# Mutations in a minibinder against HndA

The target was the NADP-reducing hydrogenase subunit HndA from Bacteroidota.

Target sequence: MSEDNLKTPIYICMGSSCFSKGSKNLVVIINNLIEQYQLQSLVDFRGKRCFDKCAEGPNLQIGDTIYNHVTPENVGPIILNYFNIHENSNSD

Starting binder sequence: SDSEEVVKELEGLFKELLEALKNDPEKAQEAAVKFFRRLKKSPNPKEVLEKLKKYDEDFADFFLEMVDEADEEDIEAFKLFIKLLN

Co-folded model of the target and the binder:
Amino acid sequence: MSEDNLKTPIYICMGSSCFSKGSKNLVVIINNLIEQYQLQSLVDFRGKRCFDKCAEGPNLQIGDTIYNHVTPENVGPIILNYFNIHENSNSD
Amino acid sequence: SDSEEVVKELEGLFKELLEALKNDPEKAQEAAVKFFRRLKKSPNPKEVLEKLKKYDEDFADFFLEMVDEADEEDIEAFKLFIKLLN
């Protein structure tokens, strides 16, 4: 079986749109979700200096998947769905 | 001149930040906050940032985008982001 030490990268892009009123809360929200669901051993949460896509709203990358137009309202569901964490956990 | 002194002060703080980003995440947060606050109080912050590109163009560009959008109320989110760059 695979070892549990593999980490999935999560990047939040930092730029003018990423520091708008809604975007600045995303860093705090993601950090709190990682703590709440004890994902520290599974994820490598980093900030990214990306300027080329910030005009299209905040960008979040999980693994190889890029999510655009991320908001305080949708960032939680995006992360939980990626890790298959739901009110009734399922395999798929 | 006062302008030249401000540039040298911000240059020193920027270099301190870049070094801390490599080696010491807690120092990086402190250095970043100190640089940001001094930058925001400068008369021509974008002119200084253009001169700082020679040290790290991408990070100078980051602050060029941020200086008009972020202020003192954004400090805690900014500190957390800087911690995450390491």
């Amino acid at each position: 079986m695979s070892e549990d030490n593999l980490k999935t990268p999560i990047y939040i892009c930092m730029g003018s749109s990423c520091f708008s009123k809604g975007s600045k809360n995303l860093v705090v929200i993601i950090n709190n979700l990682i703590e709440q669901y004890q994902l520290q051993s599974l994820v490598d949460f980093r900030g990214k200096r990306c300027f080329d896509k910030c005009a299209e709203g905040p960008n979040l990358q999980i693994g190889d998947t890029i999510y655009n137009h991320v908001t305080p309202e949708n960032v939680g569901p995006i992360i939980l769905n990626y890790f298959n964490i739901h009110e009734n956990s399922n395999s798929d | 001149s006062d302008s030249e002194e401000v540039v040298k002060e911000l240059e020193g703080l920027f270099k301190e930040l870049l070094e801390a980003l490599k080696n010491d995440p807690e120092k990086a947060q402190e250095a970043a906050v100190k640089f940001f606050r001094r930058l925001k109080k400068s008369p021509n912050p974008k002119e200084v940032l253009e001169k700082l590109k020679k040290y790290d163009e991408d990070f100078a560009d980051f602050f060029l985008e941020m200086v008009d959008e972020a202020d003192e109320e954004d400090i805690e989110a900014f500190k957390l982001f800087i911690k995450l760059l390491n």

All structures and effects on binding described here were computed, not measured.

## Design 1: F62W, E69Q, F81M, L84I

In the starting binder, F62 packed against target M14 and F19, E69 grazed F19, F81 contacted I12, M14 and F19, and L84 rested on F45 and R46. Predicted affinity increased with these mutations, and the variant became the current lead.

W62 hydrogen-bonded to the backbone of target M14, which phenylalanine's ring cannot do, and packed against M14 and R49. Q69 settled on F19, and M81 met M14, F19 and V27. I84 added packing on M14 and G47 and a backbone hydrogen bond with G47, which binder L85 no longer touched. The new hydrogen bonds plausibly helped, although no mutation was isolated.

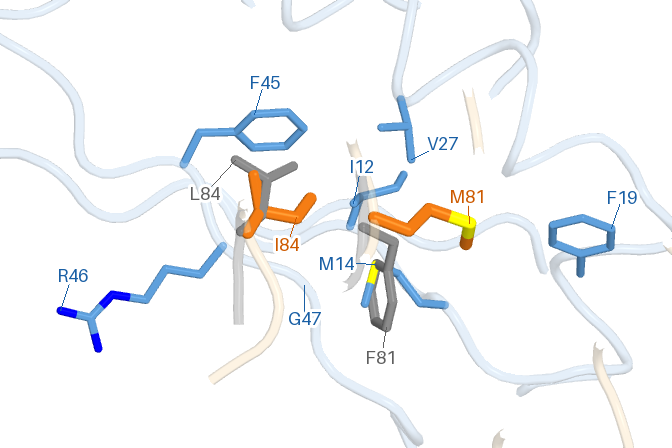
Binder mutations L84I and F81M near target M14, F19, F45 and G47, with old side chains gray, new ones orange and target residues blue. Each close-up shows one of several predicted models, with close polar atoms joined by dashes; some don't hold up in repeat predictions, and the text doesn't count them.

## Design 2: F59L, L80Q, M81Y, I84L

Binder F59 brushed target R49, L80 contacted V27, V28 and N31, M81 lay on M14, F19 and V27, and I84 sat against the F45–G47 strand. The variant was predicted to associate less readily than the current lead and was dropped. It could not be placed reliably on the target. Polar groups at 80 and 81 may have suited this largely nonpolar surface poorly.

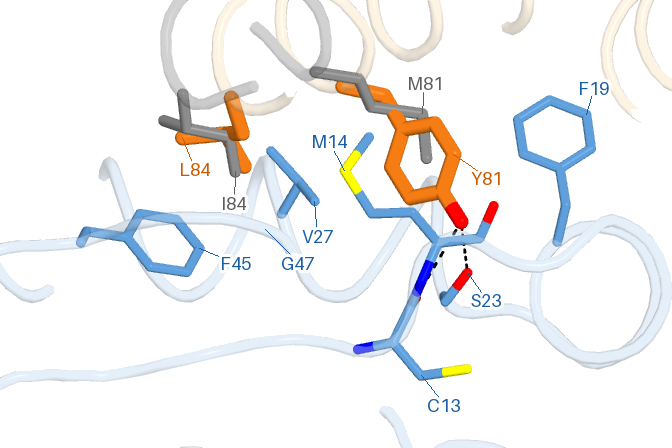
I84L and M81Y near target M14, F19, V27 and F45.

## Design 3: D24S, L85M

Binder D24 had no stable target contact, while L85 touched target M14 and R49. Computed binding was about level with the current lead, which was retained. S24 stayed off the interface and M85 kept leucine's partners, consistent with a conservative nonpolar exchange, although W62 stopped packing against M14.

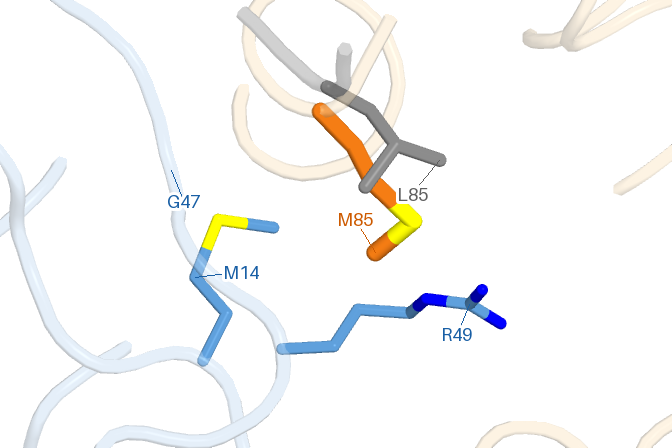
L85M beside target M14, G47 and R49.

## Design 4: L80M, I84A, L85D

Binder L80 lay on the target's V27–N31 helical stretch, I84 on M14 and F45–G47, and L85 on M14 and R49. Predicted affinity fell sharply relative to the current lead, and the mutations were discarded. No dependable pose emerged. Alanine probably left space unfilled at 84, while aspartate may have brought a charge too close to M14.

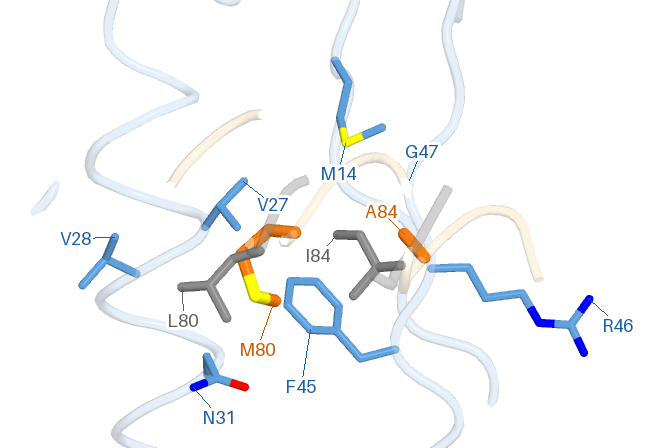
I84A and L80M, laid onto the earlier pose, near target M14, V27, N31 and F45.

## Design 5: W62F, M66F, L80E, I84L

Binder W62 hydrogen-bonded to target M14, M66 contacted S16 and F19, L80 covered V27, V28 and N31, and I84 met the F45–G47 strand. The variant was expected to associate less readily than the current lead and was set aside. Its placement was uncertain. Removing the indole hydrogen-bond donor and putting a carboxylate beside the target's valines were both possible costs.

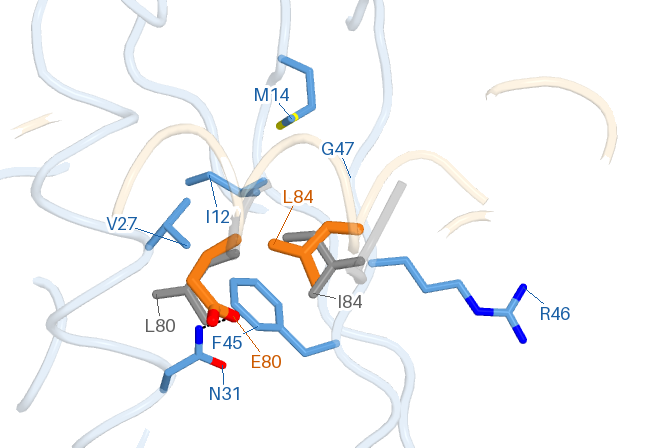
I84L and L80E near target M14, V27, N31 and F45.

## Design 6: I75L, F78I

Neither binder I75 nor F78 made steady target contact in the current lead. The predicted result was a gain in binding, and both mutations were carried forward.

The new side chains also stayed clear of the target. Elsewhere, binder E76 reached V28 and N86 formed a backbone hydrogen bond with G47, while L85 left M14. Any benefit was probably indirect, perhaps through the seating of the binder's last helix.

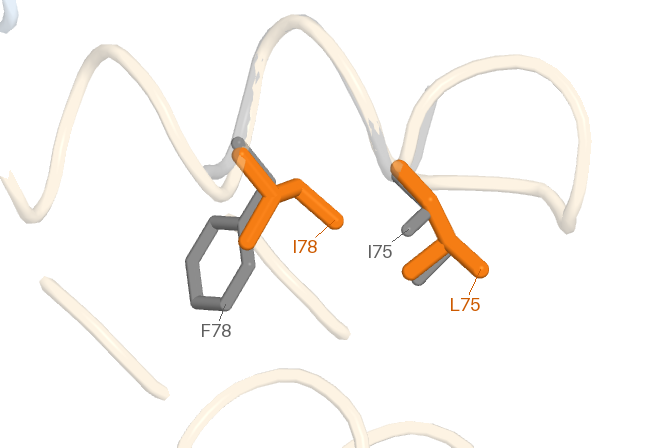
F78I and I75L, with no target residue close enough to be drawn.

## Design 7: A77W, I84T

Binder A77 touched target K24, and I84 packed against M14 and F45–G47. Modelled affinity decreased against the current lead, so neither mutation was kept.

The pose shifted. W77 spread across M14, F19, S23, K24 and V27, whereas T84 held only G47, by packing and a hydrogen bond. Binder L80 exchanged V28 and N31 for M14 and F45, and D74 lost its packing on K24. The bulky indole may have displaced the helix, and threonine offered less nonpolar surface.

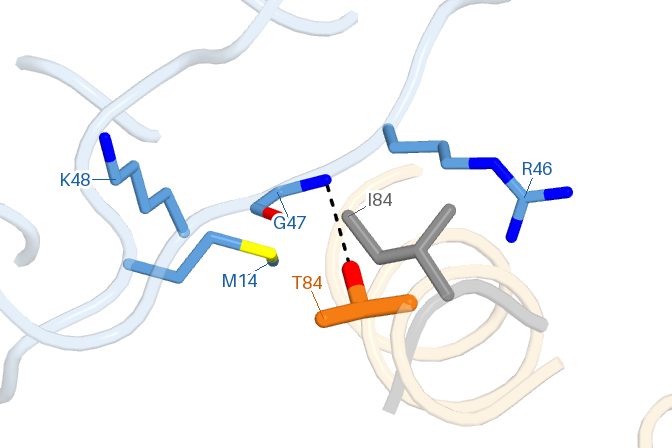
I84T near target M14, R46 and G47, with the old binder laid onto the new pose.

## Design 8: M66E, K83M

Binder M66 packed against target F19, and K83 had no lasting contact. The variant was predicted to associate far less readily than the current lead and was rejected. Its binding mode was unresolved. A carboxylate against the F19 ring seemed the likelier cause, though K83M was not tested separately.

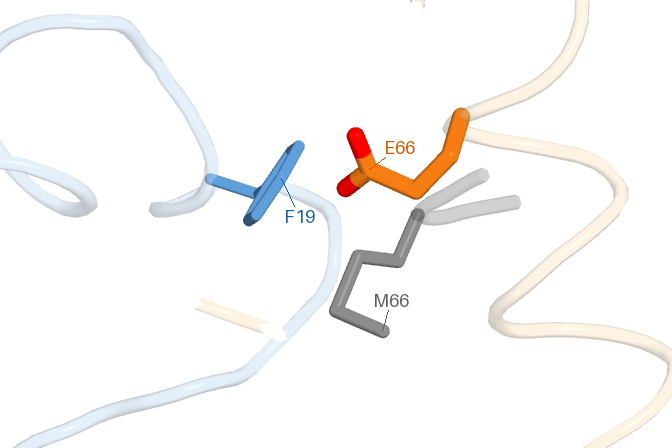
M66E beside target F19, with the variant laid onto the earlier pose.

## Design 9: E73Q, I84V

Binder E73 formed a salt bridge with target K21, and I84 contacted M14 and F45–G47. Computed binding showed a loss relative to the current lead, which remained in place.

Neutral Q73 lost the salt bridge. V84 kept the backbone hydrogen bond with G47 but no longer packed against it. Binder E76 left V28, and L85 regained M14. Either the missing charge or the shorter side chain could have been responsible.

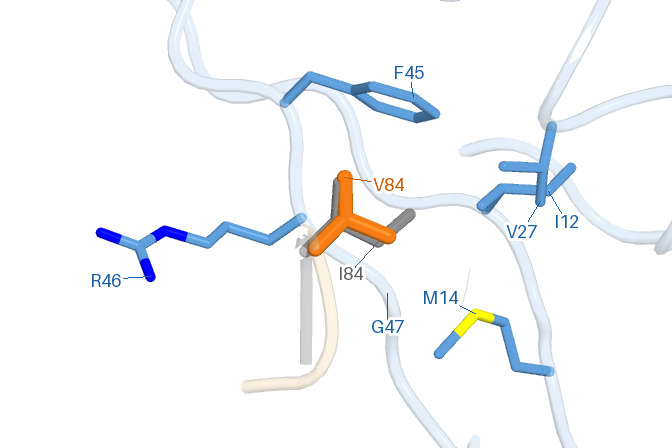
I84V near target M14, F45, R46 and G47.

## Design 10: E65N, Q69T

Binder E65 rested on target S16, and Q69 on F19. Predicted affinity dropped below that of the current lead, and the pair was not retained.

N65 still met S16, but T69 left F19 and only skimmed K24. Binder N86 lost its hydrogen bond with G47, while L85 gained M14. These losses may have contributed, but the contacts did not establish a cause.

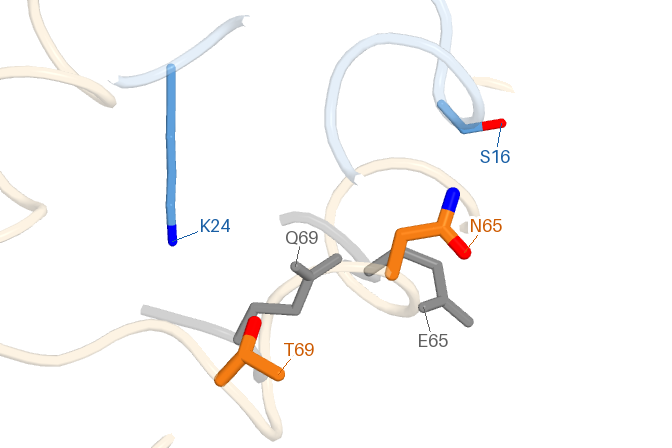
Q69T and E65N near target S16 and K24, with the old binder laid onto the new pose.

## Design 11: L21K, Q69V, A77P, K79G

Binder Q69 contacted target F19 and A77 contacted K24; L21 and K79 had no steady partners. The variant was predicted to associate more readily than the current lead and replaced it.

V69 packed against S16 and P77 against F19, K24 and V28, while binder K21 and G79 stayed off the interface. Binder E65 gained a salt bridge with R49, M66 reached S16 and I78 reached F19. D74 and M81 stopped packing on K24, and I84 on M14. Proline, often tolerated near the start of a helix, may have supplied compact nonpolar contact.

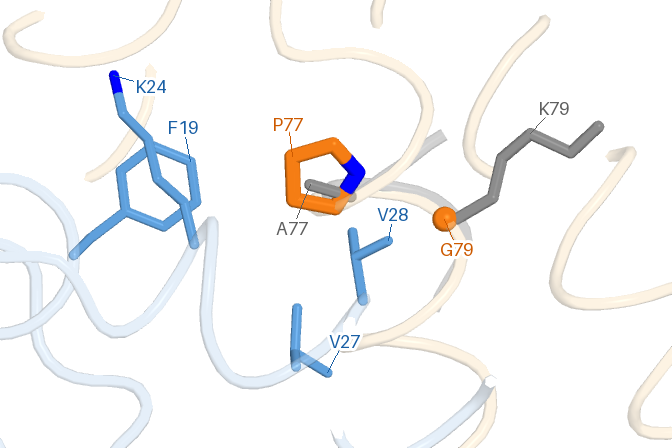
A77P and K79G near target F19, K24, V27 and V28.

## Design 12: M66R, L80I, M81I, I84R

Binder M66 contacted target S16 and F19, L80 the V27–N31 stretch, M81 the surface formed by M14, F19, S23 and V27, and I84 the F45–G47 strand. Predicted binding suffered a large loss against the current lead, and the variant was abandoned. No trustworthy complex was obtained. Long, charged arginines probably fitted poorly in two sites of nonpolar packing, one beside target R46.

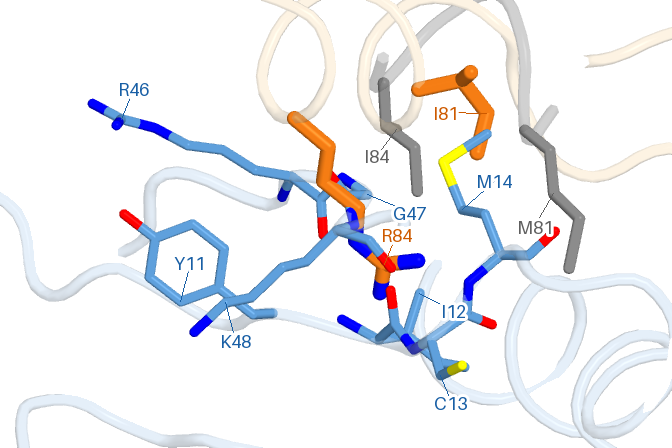
M81I and I84R, laid onto the earlier pose, near target M14, R46 and G47.

## Design 13: F59H, D61E

Binder F59 lacked a steady target contact, and D61 grazed target R49. Computed affinity rose over the current lead, and both mutations were adopted.

H59 remained off the interface, and E61 still only skimmed R49. Binder V69 gained F19 and I84 regained M14, while P77 left F19. These small rearrangements did not clearly explain the gain.

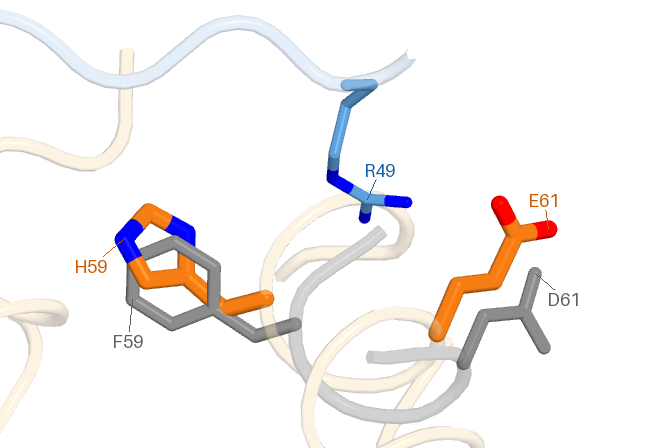
D61E and F59H with target R49.

## Design 14: K27E, E30K, M66A, M81F

Binder K27 and E30 had no stable target contacts. M66 lay on target S16 and F19, and M81 on M14, F19, S23 and V27. The variant was expected to associate much less readily than the current lead and was discarded.

Positions 27 and 30 stayed uninvolved, and F81 kept methionine's partners and added K24. A66, however, lost contact altogether. Binder A70 and D74 left F19, and W62 exchanged R49 for F19. Removing the methionine at 66 may have loosened the packing around that ring.

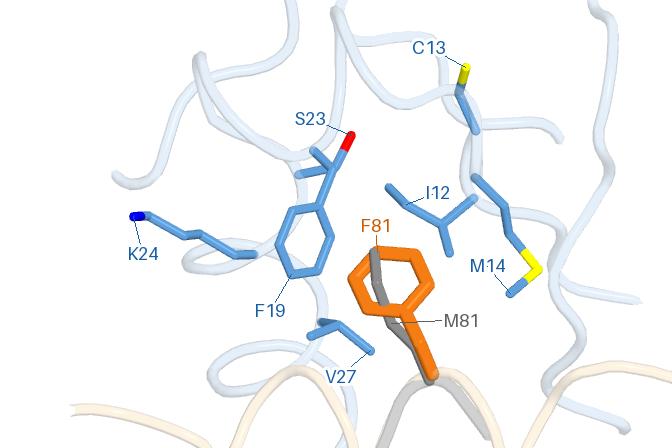
M81F near target M14, F19, S23, K24 and V27.

## Design 15: D74L, K83V

Binder D74 packed against target F19 and formed a salt bridge with K24, while K83 brushed N31. The modelled result was a large loss of binding relative to the current lead, which was kept. The variant's position on the target was unclear. Leucine could not pair with the K24 charge, a likely cost, and valine may also have weakened the binder's helix.

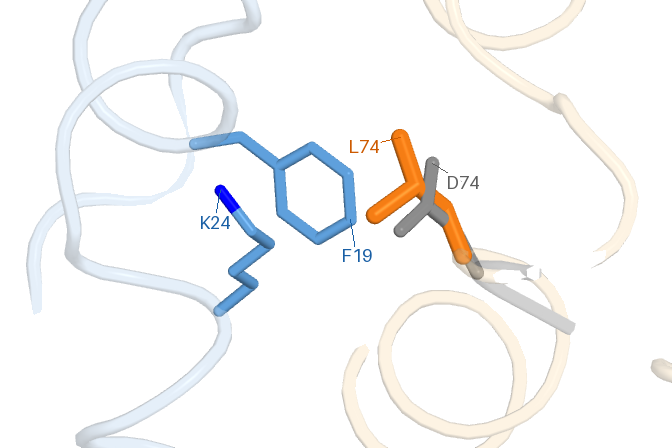
D74L beside target F19 and K24.

## Design 16: E65D, D71G, L85M

Binder E65 hydrogen-bonded to the backbone of target S16 and formed a salt bridge with R49. D71 had no steady partner, and L85 touched M14. Predicted affinity increased, and the variant became the current lead.

The shorter D65 only grazed S16 and R49, G71 made no stable contact, and M85 stayed on M14. Binder P77 regained F19, while V69 left F19 and I84 left M14. The contacts did not explain the gain; glycine may have eased the loop's conformation.

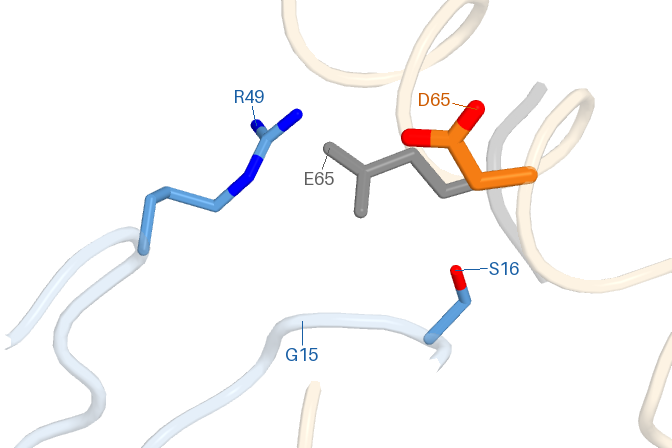
E65D near target G15, S16 and R49.

## Design 17: I78Y, L80F

Binder I78 packed against target F19, and L80 against V27, V28 and N31. The variant was predicted to associate far less readily than the current lead and was not kept. It yielded no reliable pose. Two larger aromatic side chains may have crowded the helix against the target.

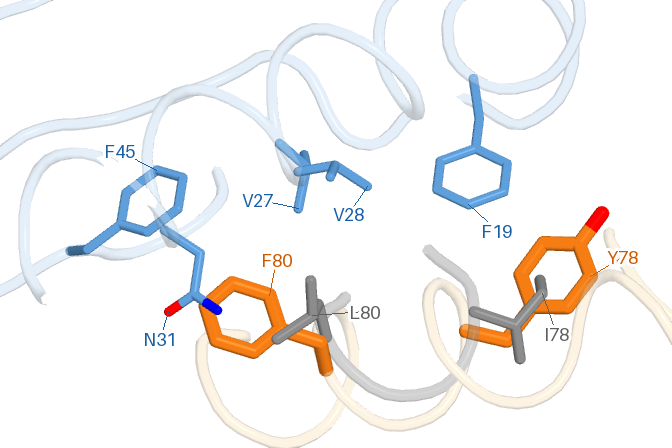
L80F and I78Y near target F19, V27, V28 and N31.

## Final design and target preferences

Design 16 was the best overall, combining the mutations retained from designs 1, 6, 11, 13 and 16. Its predicted binding was far better than that of the starting binder, and its interface was modelled with confidence.

Final binder sequence: SDSEEVVKELEGLFKELLEAKKNDPEKAQEAAVKFFRRLKKSPNPKEVLEKLKKYDEDHAEWFLDMVDVAGEEDLEPIGLMIKIMN

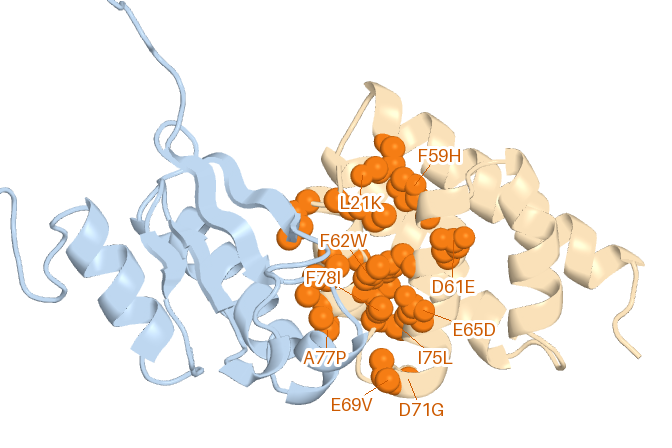
The final complex, with the target pale blue, the binder pale orange and side chains that differ from the start shown as orange spheres.

The predictions favored close-fitting nonpolar side chains over target M14, F19, V27 and V28. Binder M66 and M81 covered F19, supported by A70, P77 and I78, while L80 lay on V27, V28 and N31. At 84, isoleucine was favored against the F45–G47 strand, with a backbone hydrogen bond to G47. Position 85 accepted leucine or methionine.

The favored polar contacts were a hydrogen bond from binder W62 to the target M14 backbone and acidic partners for the target's basic residues, with D74 facing K24 and D58 facing R49 in the final model.

The predictions disfavored designs that placed charges at 66, 80 or 84, shortened 66 or 84, added aromatic bulk at 77 or 80, or removed the acid at 74. Every mutation was tested alongside others, so these preferences remained inferences about individual positions.